# Side-chain replacements in a nanobody against YhjD

The target is YhjD from Sporosarcina: MPFLPNEALPYMENYIYLPMLLTILERDRSILEKIPFKLKDPYLYLVDETMNAITVDLQKTAEYLRQHHMKVIRRSTDELFTEYLFLHNGYEDTRRYLNVRLRNRTEELLHQYLRKLERQSF

The starting nanobody, numbered sequentially rather than by an antibody scheme: QVQLQESGGGLVQAGGSLRLSCAASGSISSSNVMTWYRQAPGKQREWVATMLPGGFILYASSVEGRFTLSRDNAKNTVYLQMNSLKPEDTAVYYCNLRQGRGSYWGQGTQVTVSS

Predicted structure:
Amino acid sequence: MPFLPNEALPYMENYIYLPMLLTILERDRSILEKIPFKLKDPYLYLVDETMNAITVDLQKTAEYLRQHHMKVIRRSTDELFTEYLFLHNGYEDTRRYLNVRLRNRTEELLHQYLRKLERQSF
Amino acid sequence: QVQLQESGGGLVQAGGSLRLSCAASGSISSSNVMTWYRQAPGKQREWVATMLPGGFILYASSVEGRFTLSRDNAKNTVYLQMNSLKPEDTAVYYCNLRQGRGSYWGQGTQVTVSS
């Protein structure tokens, strides 16, 4: 009995990772604005385009979850784990993620966005 | 080319309510993203809530169920209704608008929740 279809998991996990990544990137953007680079605008442009691409995918994620009556709820966080409740058509699926794993996945995802922009920009 | 003005902050007792406004002026795209952040003294800026195009809304778990984001399209204004306020909600609240290649910030509005 699958509580969560395999094809849905990437969308539900994007709902976890993409807001985290946007929050990190806004902080990084603020830092970059304060650093006296000689040519600052290209770095800000790269960050802004990355955030725009993430926002597009977050919108797709939110639409997918709405269409399929799915929700992701963060239940609790401690020093080692964060617990999420995945809801789907009356089914509940609770998952615990190592906090270090969440951070590593977020960084991996940022690398993927940067490679994607490199291909599209050139 | 886009200006944001937050308002509605103030002092309130725990359990109370406040309604923050973020009014946008200038060239506003229908595909914008409006986000509330907050920052308490000595702490990193924290994500609070986001309104995506198409009316999709996301909340940080720390505020879900207590805060409600809404929009008045005629006024280009997003509202953050904050209920059941706690001392932990004390912070400067900032709105951010993203559209195209732009990221725009308001000046912030102070919210103070006393015990």

All structures and outcomes here are computed, not measured, with each effect judged by comparing predicted interfaces.

## 1. I57Y

Binder I57, in CDR2, has no consistent contact with the target. The mutant scores above the starting design and becomes the parent, the design on which further replacements are made. Y57 has no consistent partner either, so contacts do not explain the gain.

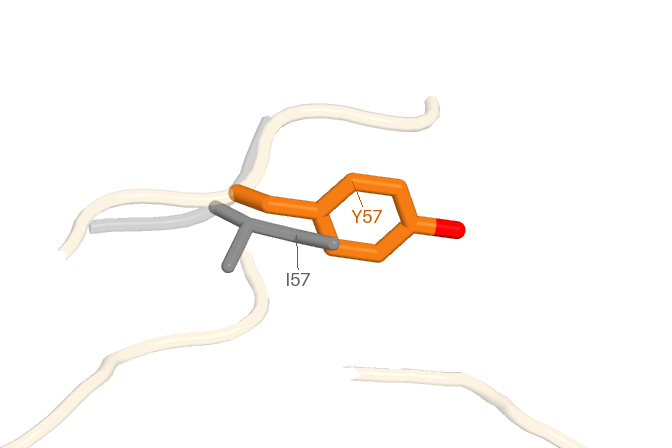
I57Y, with the old side chain gray and the new one orange; target residues, otherwise blue, are too distant to appear. Throughout, dashed lines are the polar contacts of just the one model drawn; the discussion ignores those that don't recur across predictions.

## 2. R98Y

In the binder's CDR3, R98 forms salt bridges with target E26 and D48, lies against M51, and hydrogen-bonds to N52 and the D48 backbone. It also sits near the like charge of target R29.

With tyrosine, the design scores far below the parent, and R98 stays. The mutant cannot be placed reliably on the target, probably because a neutral ring cannot pair with the two carboxylates as arginine does.

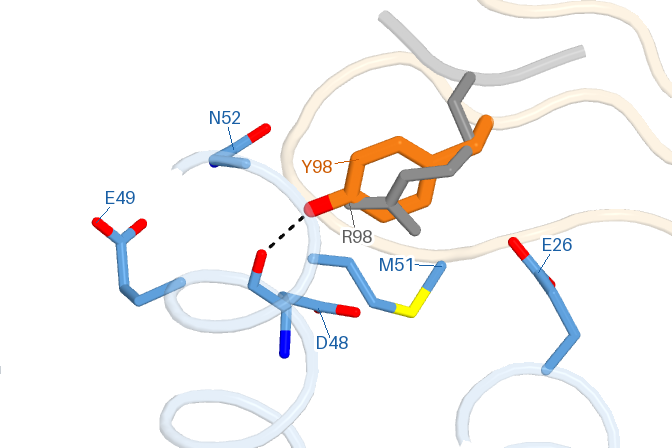
R98Y with target E26, D48, E49, M51 and N52.

## 3. G54D

G54, in the binder's CDR2, only grazes target R66. The mutant scores far below the parent and is dropped. No dependable binding arrangement emerges, despite the nearby positive charge. Glycine may allow a loop conformation that aspartate strains.

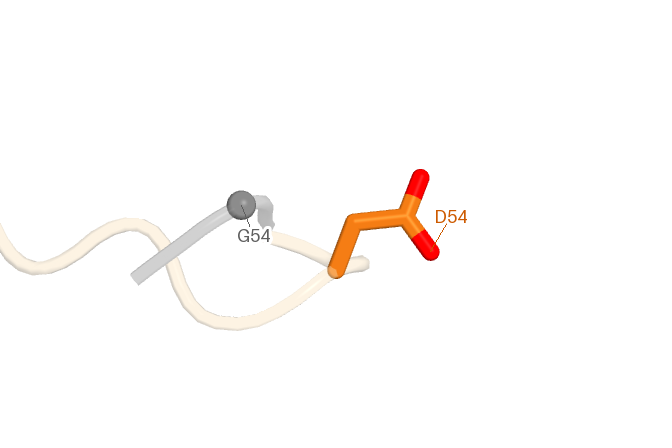
G54D, with no target residue near enough to show.

## 4. R98L

Leucine replaces binder R98, which links target E26 and D48 and rests on M51. The result scores far below the parent and is discarded. Its position on the target is uncertain. Leucine could in principle pack against methionine, so hydrophobic contact alone seems insufficient here.

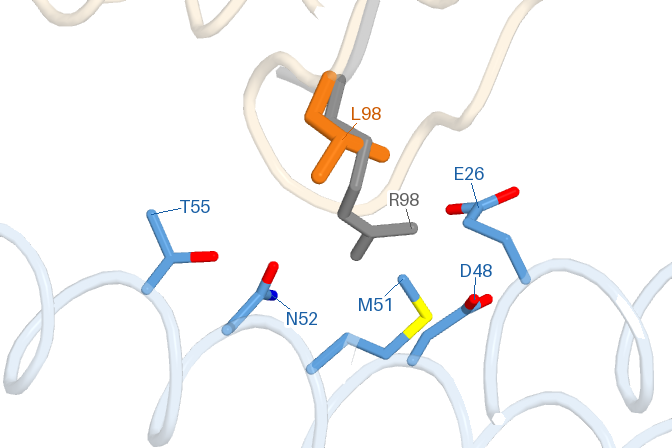
R98L overlaid on the parent's pose, with target E26, D48, M51, N52 and T55.

## 5. P53D/G55R

The backbone of binder P53 hydrogen-bonds to target Q59, while binder G55 brushes target R66. This pair scores below the parent and is not kept.

Neither new residue finds a steady partner, and binder F56 loses its packing against target E63 and R66. Removing a proline and a glycine may reshape the CDR2 turn, though the two effects cannot be separated.

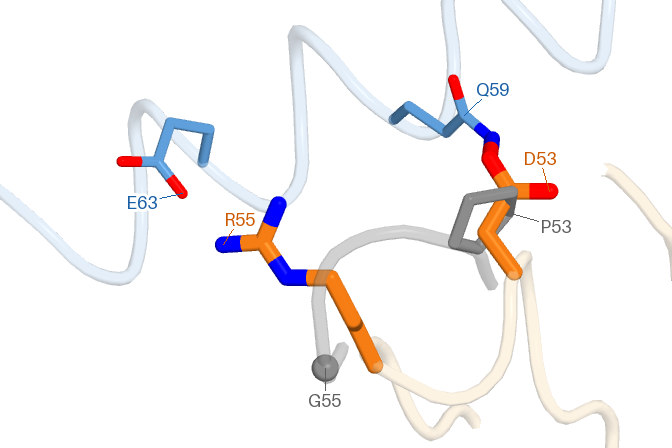
P53D/G55R with target Q59 and E63.

## 6. N96D

Binder N96, in CDR3, makes marginal contact with target E26. The aspartate mutant scores far below the parent, so asparagine remains. The prediction settles on no trustworthy complex. Since the two side chains are nearly the same size, repulsion from target E26 is a plausible cause.

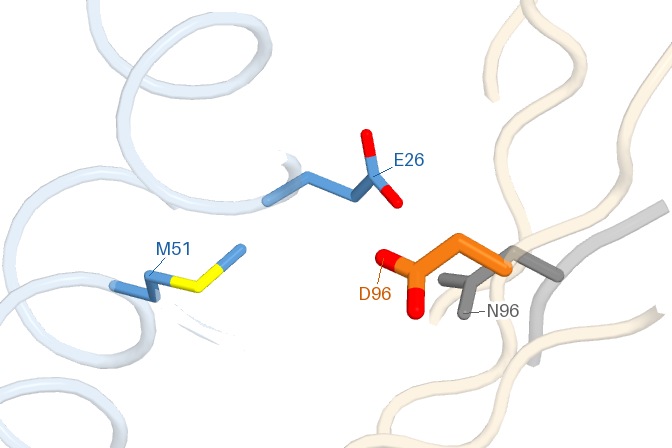
N96D with target E26 and M51.

## 7. L52V/L58V

Binder L52 lies against target L58 and Q59, and the binder's own L58 against target Y15 and L58. Shortening both gives a mutant that scores below the parent and is set aside.

V52 now meets target P19, L22 and L58, and V58 meets target P19 and T23. Binder W47 and P53 gain packing against target T23 and T55, respectively. However, binder Y37 leaves T23, and the hydrogen bonds from binder G100 to target N52 and binder S103 to target E26 disappear. The smaller side chains may let CDR2 resettle at the expense of CDR3.

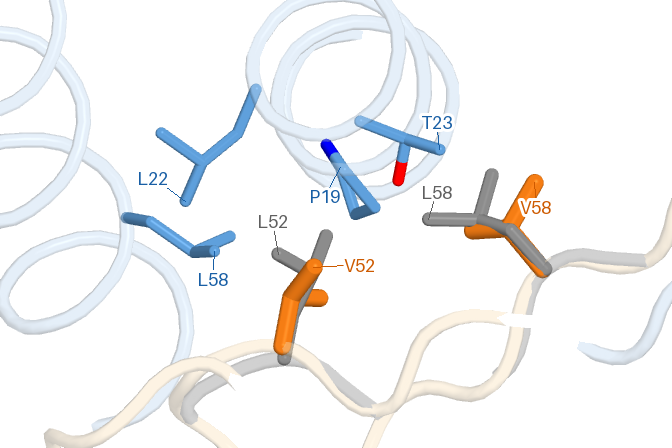
L52V/L58V, with the parent overlaid on the new pose, beside target P19, L22, T23 and L58.

## 8. L52W

Binder L52, in contact with target L58 and Q59, now becomes tryptophan. The mutant scores far below the parent, and leucine is retained. No reliable placement is found, suggesting that the large indole does not fit against this target helix.

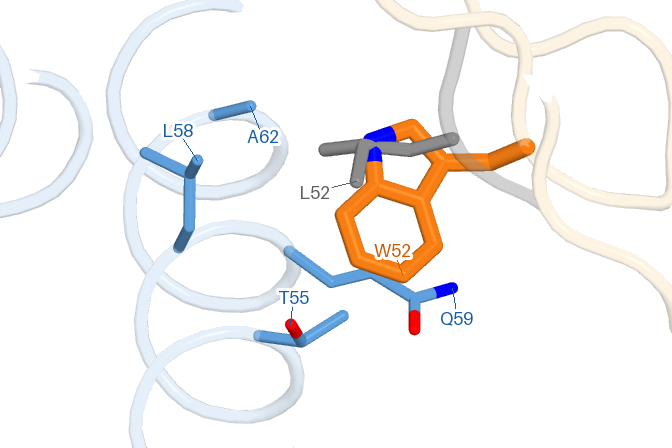
L52W with target T55, L58, Q59 and A62.

## 9. F56Y/L58I

Binder F56 covers target A62, E63 and R66, while binder L58 touches target Y15 and L58. Scoring above the parent, this mutant takes its place, with Y57 carried along.

Y56 keeps the ring's contacts and adds target Q59, which binder L52 no longer touches. I58 has the same partners as the leucine it replaces. A hydroxyl may suit the polar surroundings of the ring, or isoleucine may fit its patch better; neither replacement can be credited alone.

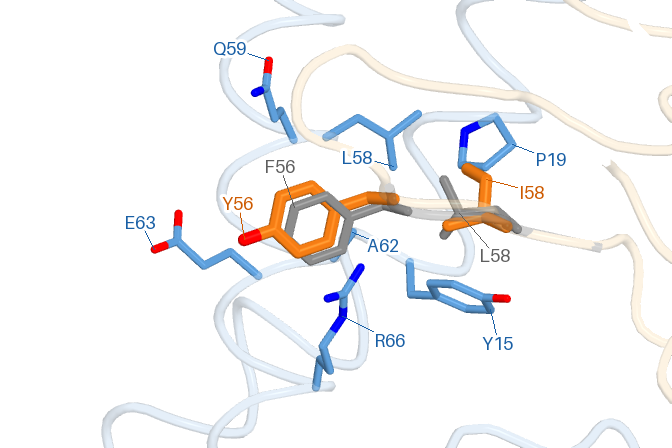
F56Y/L58I with target Y15, P19, L58, Q59, A62, E63 and R66.

## 10. Y59L

Binder Y59, in CDR2, hydrogen-bonds through its backbone to target Y15. The leucine version scores far below the parent and is rejected. It has no well-defined position on the target. Leucine offers the same backbone groups, so the contact alone does not explain this; perhaps the ring supports the local binder structure.

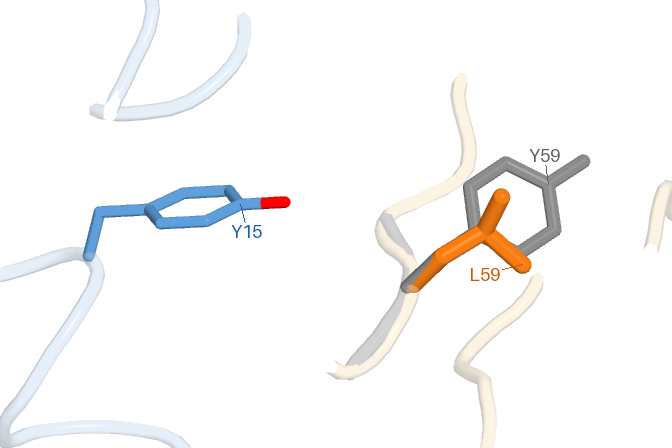
Y59L overlaid on the parent's pose, with target Y15.

## 11. L52D

Aspartate replaces binder L52, which in this parent rests on target L58. The mutant scores far below the parent and goes no further. The modelled complex is unreliable, probably reflecting the cost of burying a charge against a hydrophobic side chain.

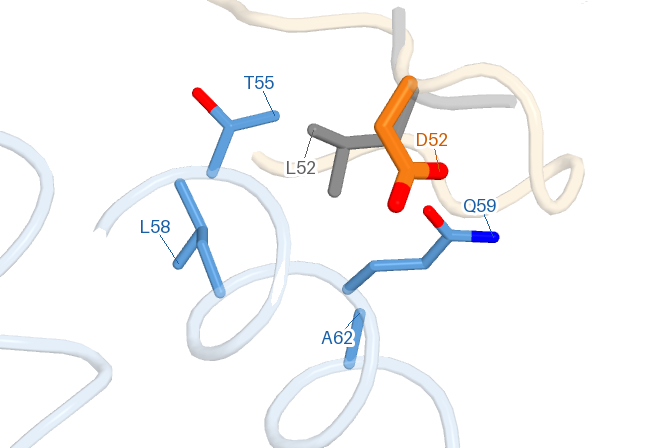
L52D overlaid on the parent's pose, with target T55, L58, Q59 and A62.

## 12. R98D

This replacement reverses the charge of binder R98, the partner of target E26 and D48. It scores far below the parent, which is retained. No convincing arrangement is predicted. Aspartate would likely repel both acids, although the neutral replacements suggest that losing arginine is damaging enough.

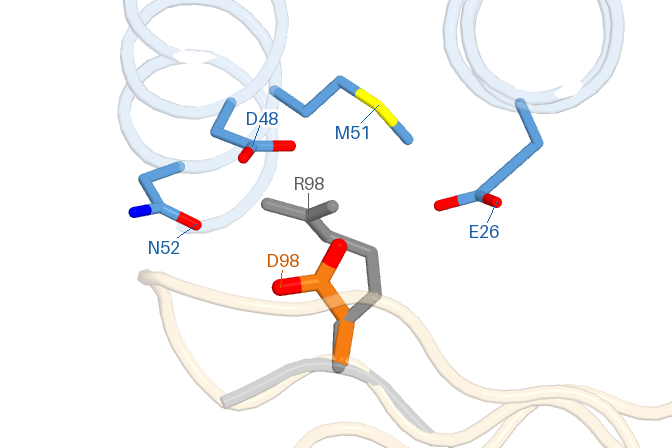
R98D overlaid on the parent's pose, with target E26, D48, M51 and N52.

## 13. I58T/R98E

Binder I58 sits against target Y15 and L58, and binder R98 pairs with target E26 and D48. Together the replacements score far below the parent, and neither is kept.

The binder's placement is again uncertain. An acid at position 98 could account for this, given the other replacements there, so little can be concluded about I58T.

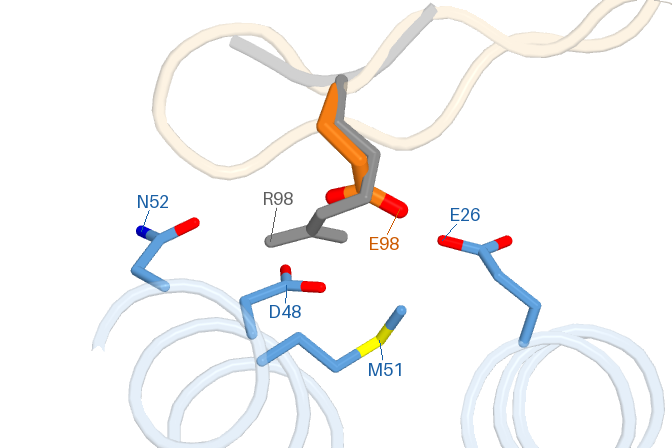
R98E overlaid on the parent's pose, with target E26, D48, M51 and N52.

## 14. Y59L/G100D

Binder Y59 and G100, the latter in CDR3, make backbone hydrogen bonds to target Y15 and N52, respectively. The double mutant scores far below the parent and is dropped.

The binder shifts, leaving L59 just grazing target R74 and D100 just grazing target N52. Binder Y37 trades target T23 for E26, and binder Y56 gains target Y15 and L65. Backbone hydrogen bonds from binder P53 to target Q59 and binder G55 to target R66 are lost. Y59L is very damaging alone, so the role of G100D is unresolved.

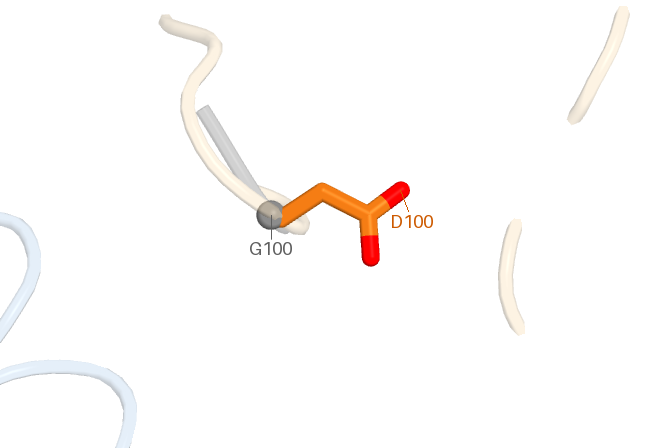
G100D, with the parent overlaid on the new pose and no target residue near enough to show.

## 15. V33T

Binder V33, in CDR1, lightly touches target T55. The mutant scores about level with the parent, so valine stays.

T33 touches T55 just as lightly. Binder L52 regains target Q59 and binder S61 meets target I73, while binder G55 loses its backbone bond to target R66. This peripheral position seems to tolerate a polar group of similar shape.

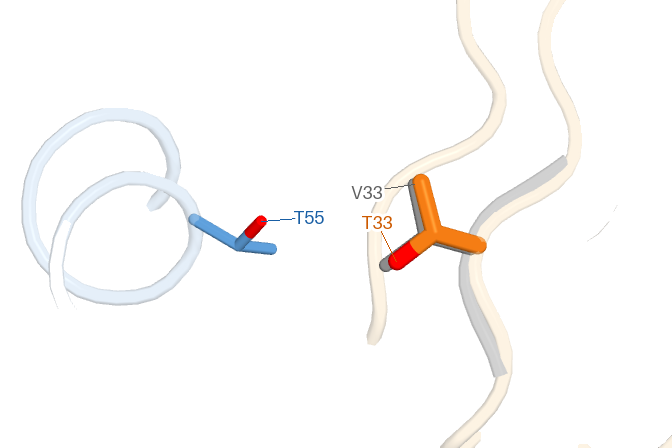
V33T with target T55.

## 16. G100R

Binder G100 has no side chain and holds target N52 through a backbone hydrogen bond. With arginine, the mutant scores above the parent and replaces it.

R100 keeps that bond and adds a salt bridge to target E49. Binder R98 loses its bridge to target D48, but escapes the like charge of R29 and hydrogen-bonds to T55. Binder S61 gains contacts with target I73 and the V72 backbone, while binder G55 loses its bond to target R66. The new charge pair probably helps, though these rearrangements may contribute.

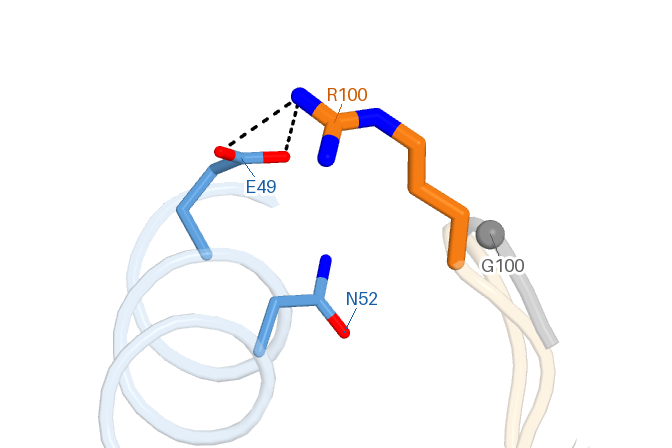
G100R with target E49 and N52.

## What the predictions favor

The best design carries F56Y/I57Y/L58I/G100R and scores far above the start, with a confidently predicted interface.

Its sequence is: QVQLQESGGGLVQAGGSLRLSCAASGSISSSNVMTWYRQAPGKQREWVATMLPGGYYIYASSVEGRFTLSRDNAKNTVYLQMNSLKPEDTAVYYCNLRQRRGSYWGQGTQVTVSS

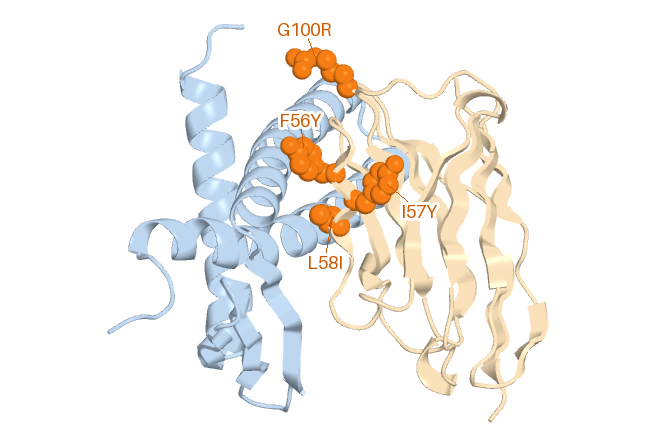
The final complex, with the target pale blue, the binder pale orange and side chains that differ from the start as orange spheres.

The predictions favor a positively charged CDR3 facing the target's acidic helices. Binder R98 pairs with target E26, R100 with E49, and R101 with D41 and D48. No replacement tried at position 98 is tolerated.

In the binder's CDR2, they favor medium-sized hydrophobic side chains at 52 and 58, against target L58 and Y15, and an aromatic ring at 56, across target Q59, A62, E63 and R66. Tyrosine is preferred at binder positions 57 and 59, for reasons the contacts leave open. Framework residues Y37, W47, S61 and W105 also contact the target, but their replacement is untested.

For predicted binding, avoid acids at binder positions 52, 54, 96 and 98, tryptophan at 52 and leucine at 59. Shrinking 52 and 58 together is also disfavored, as is exchanging P53 and G55 together for charged residues.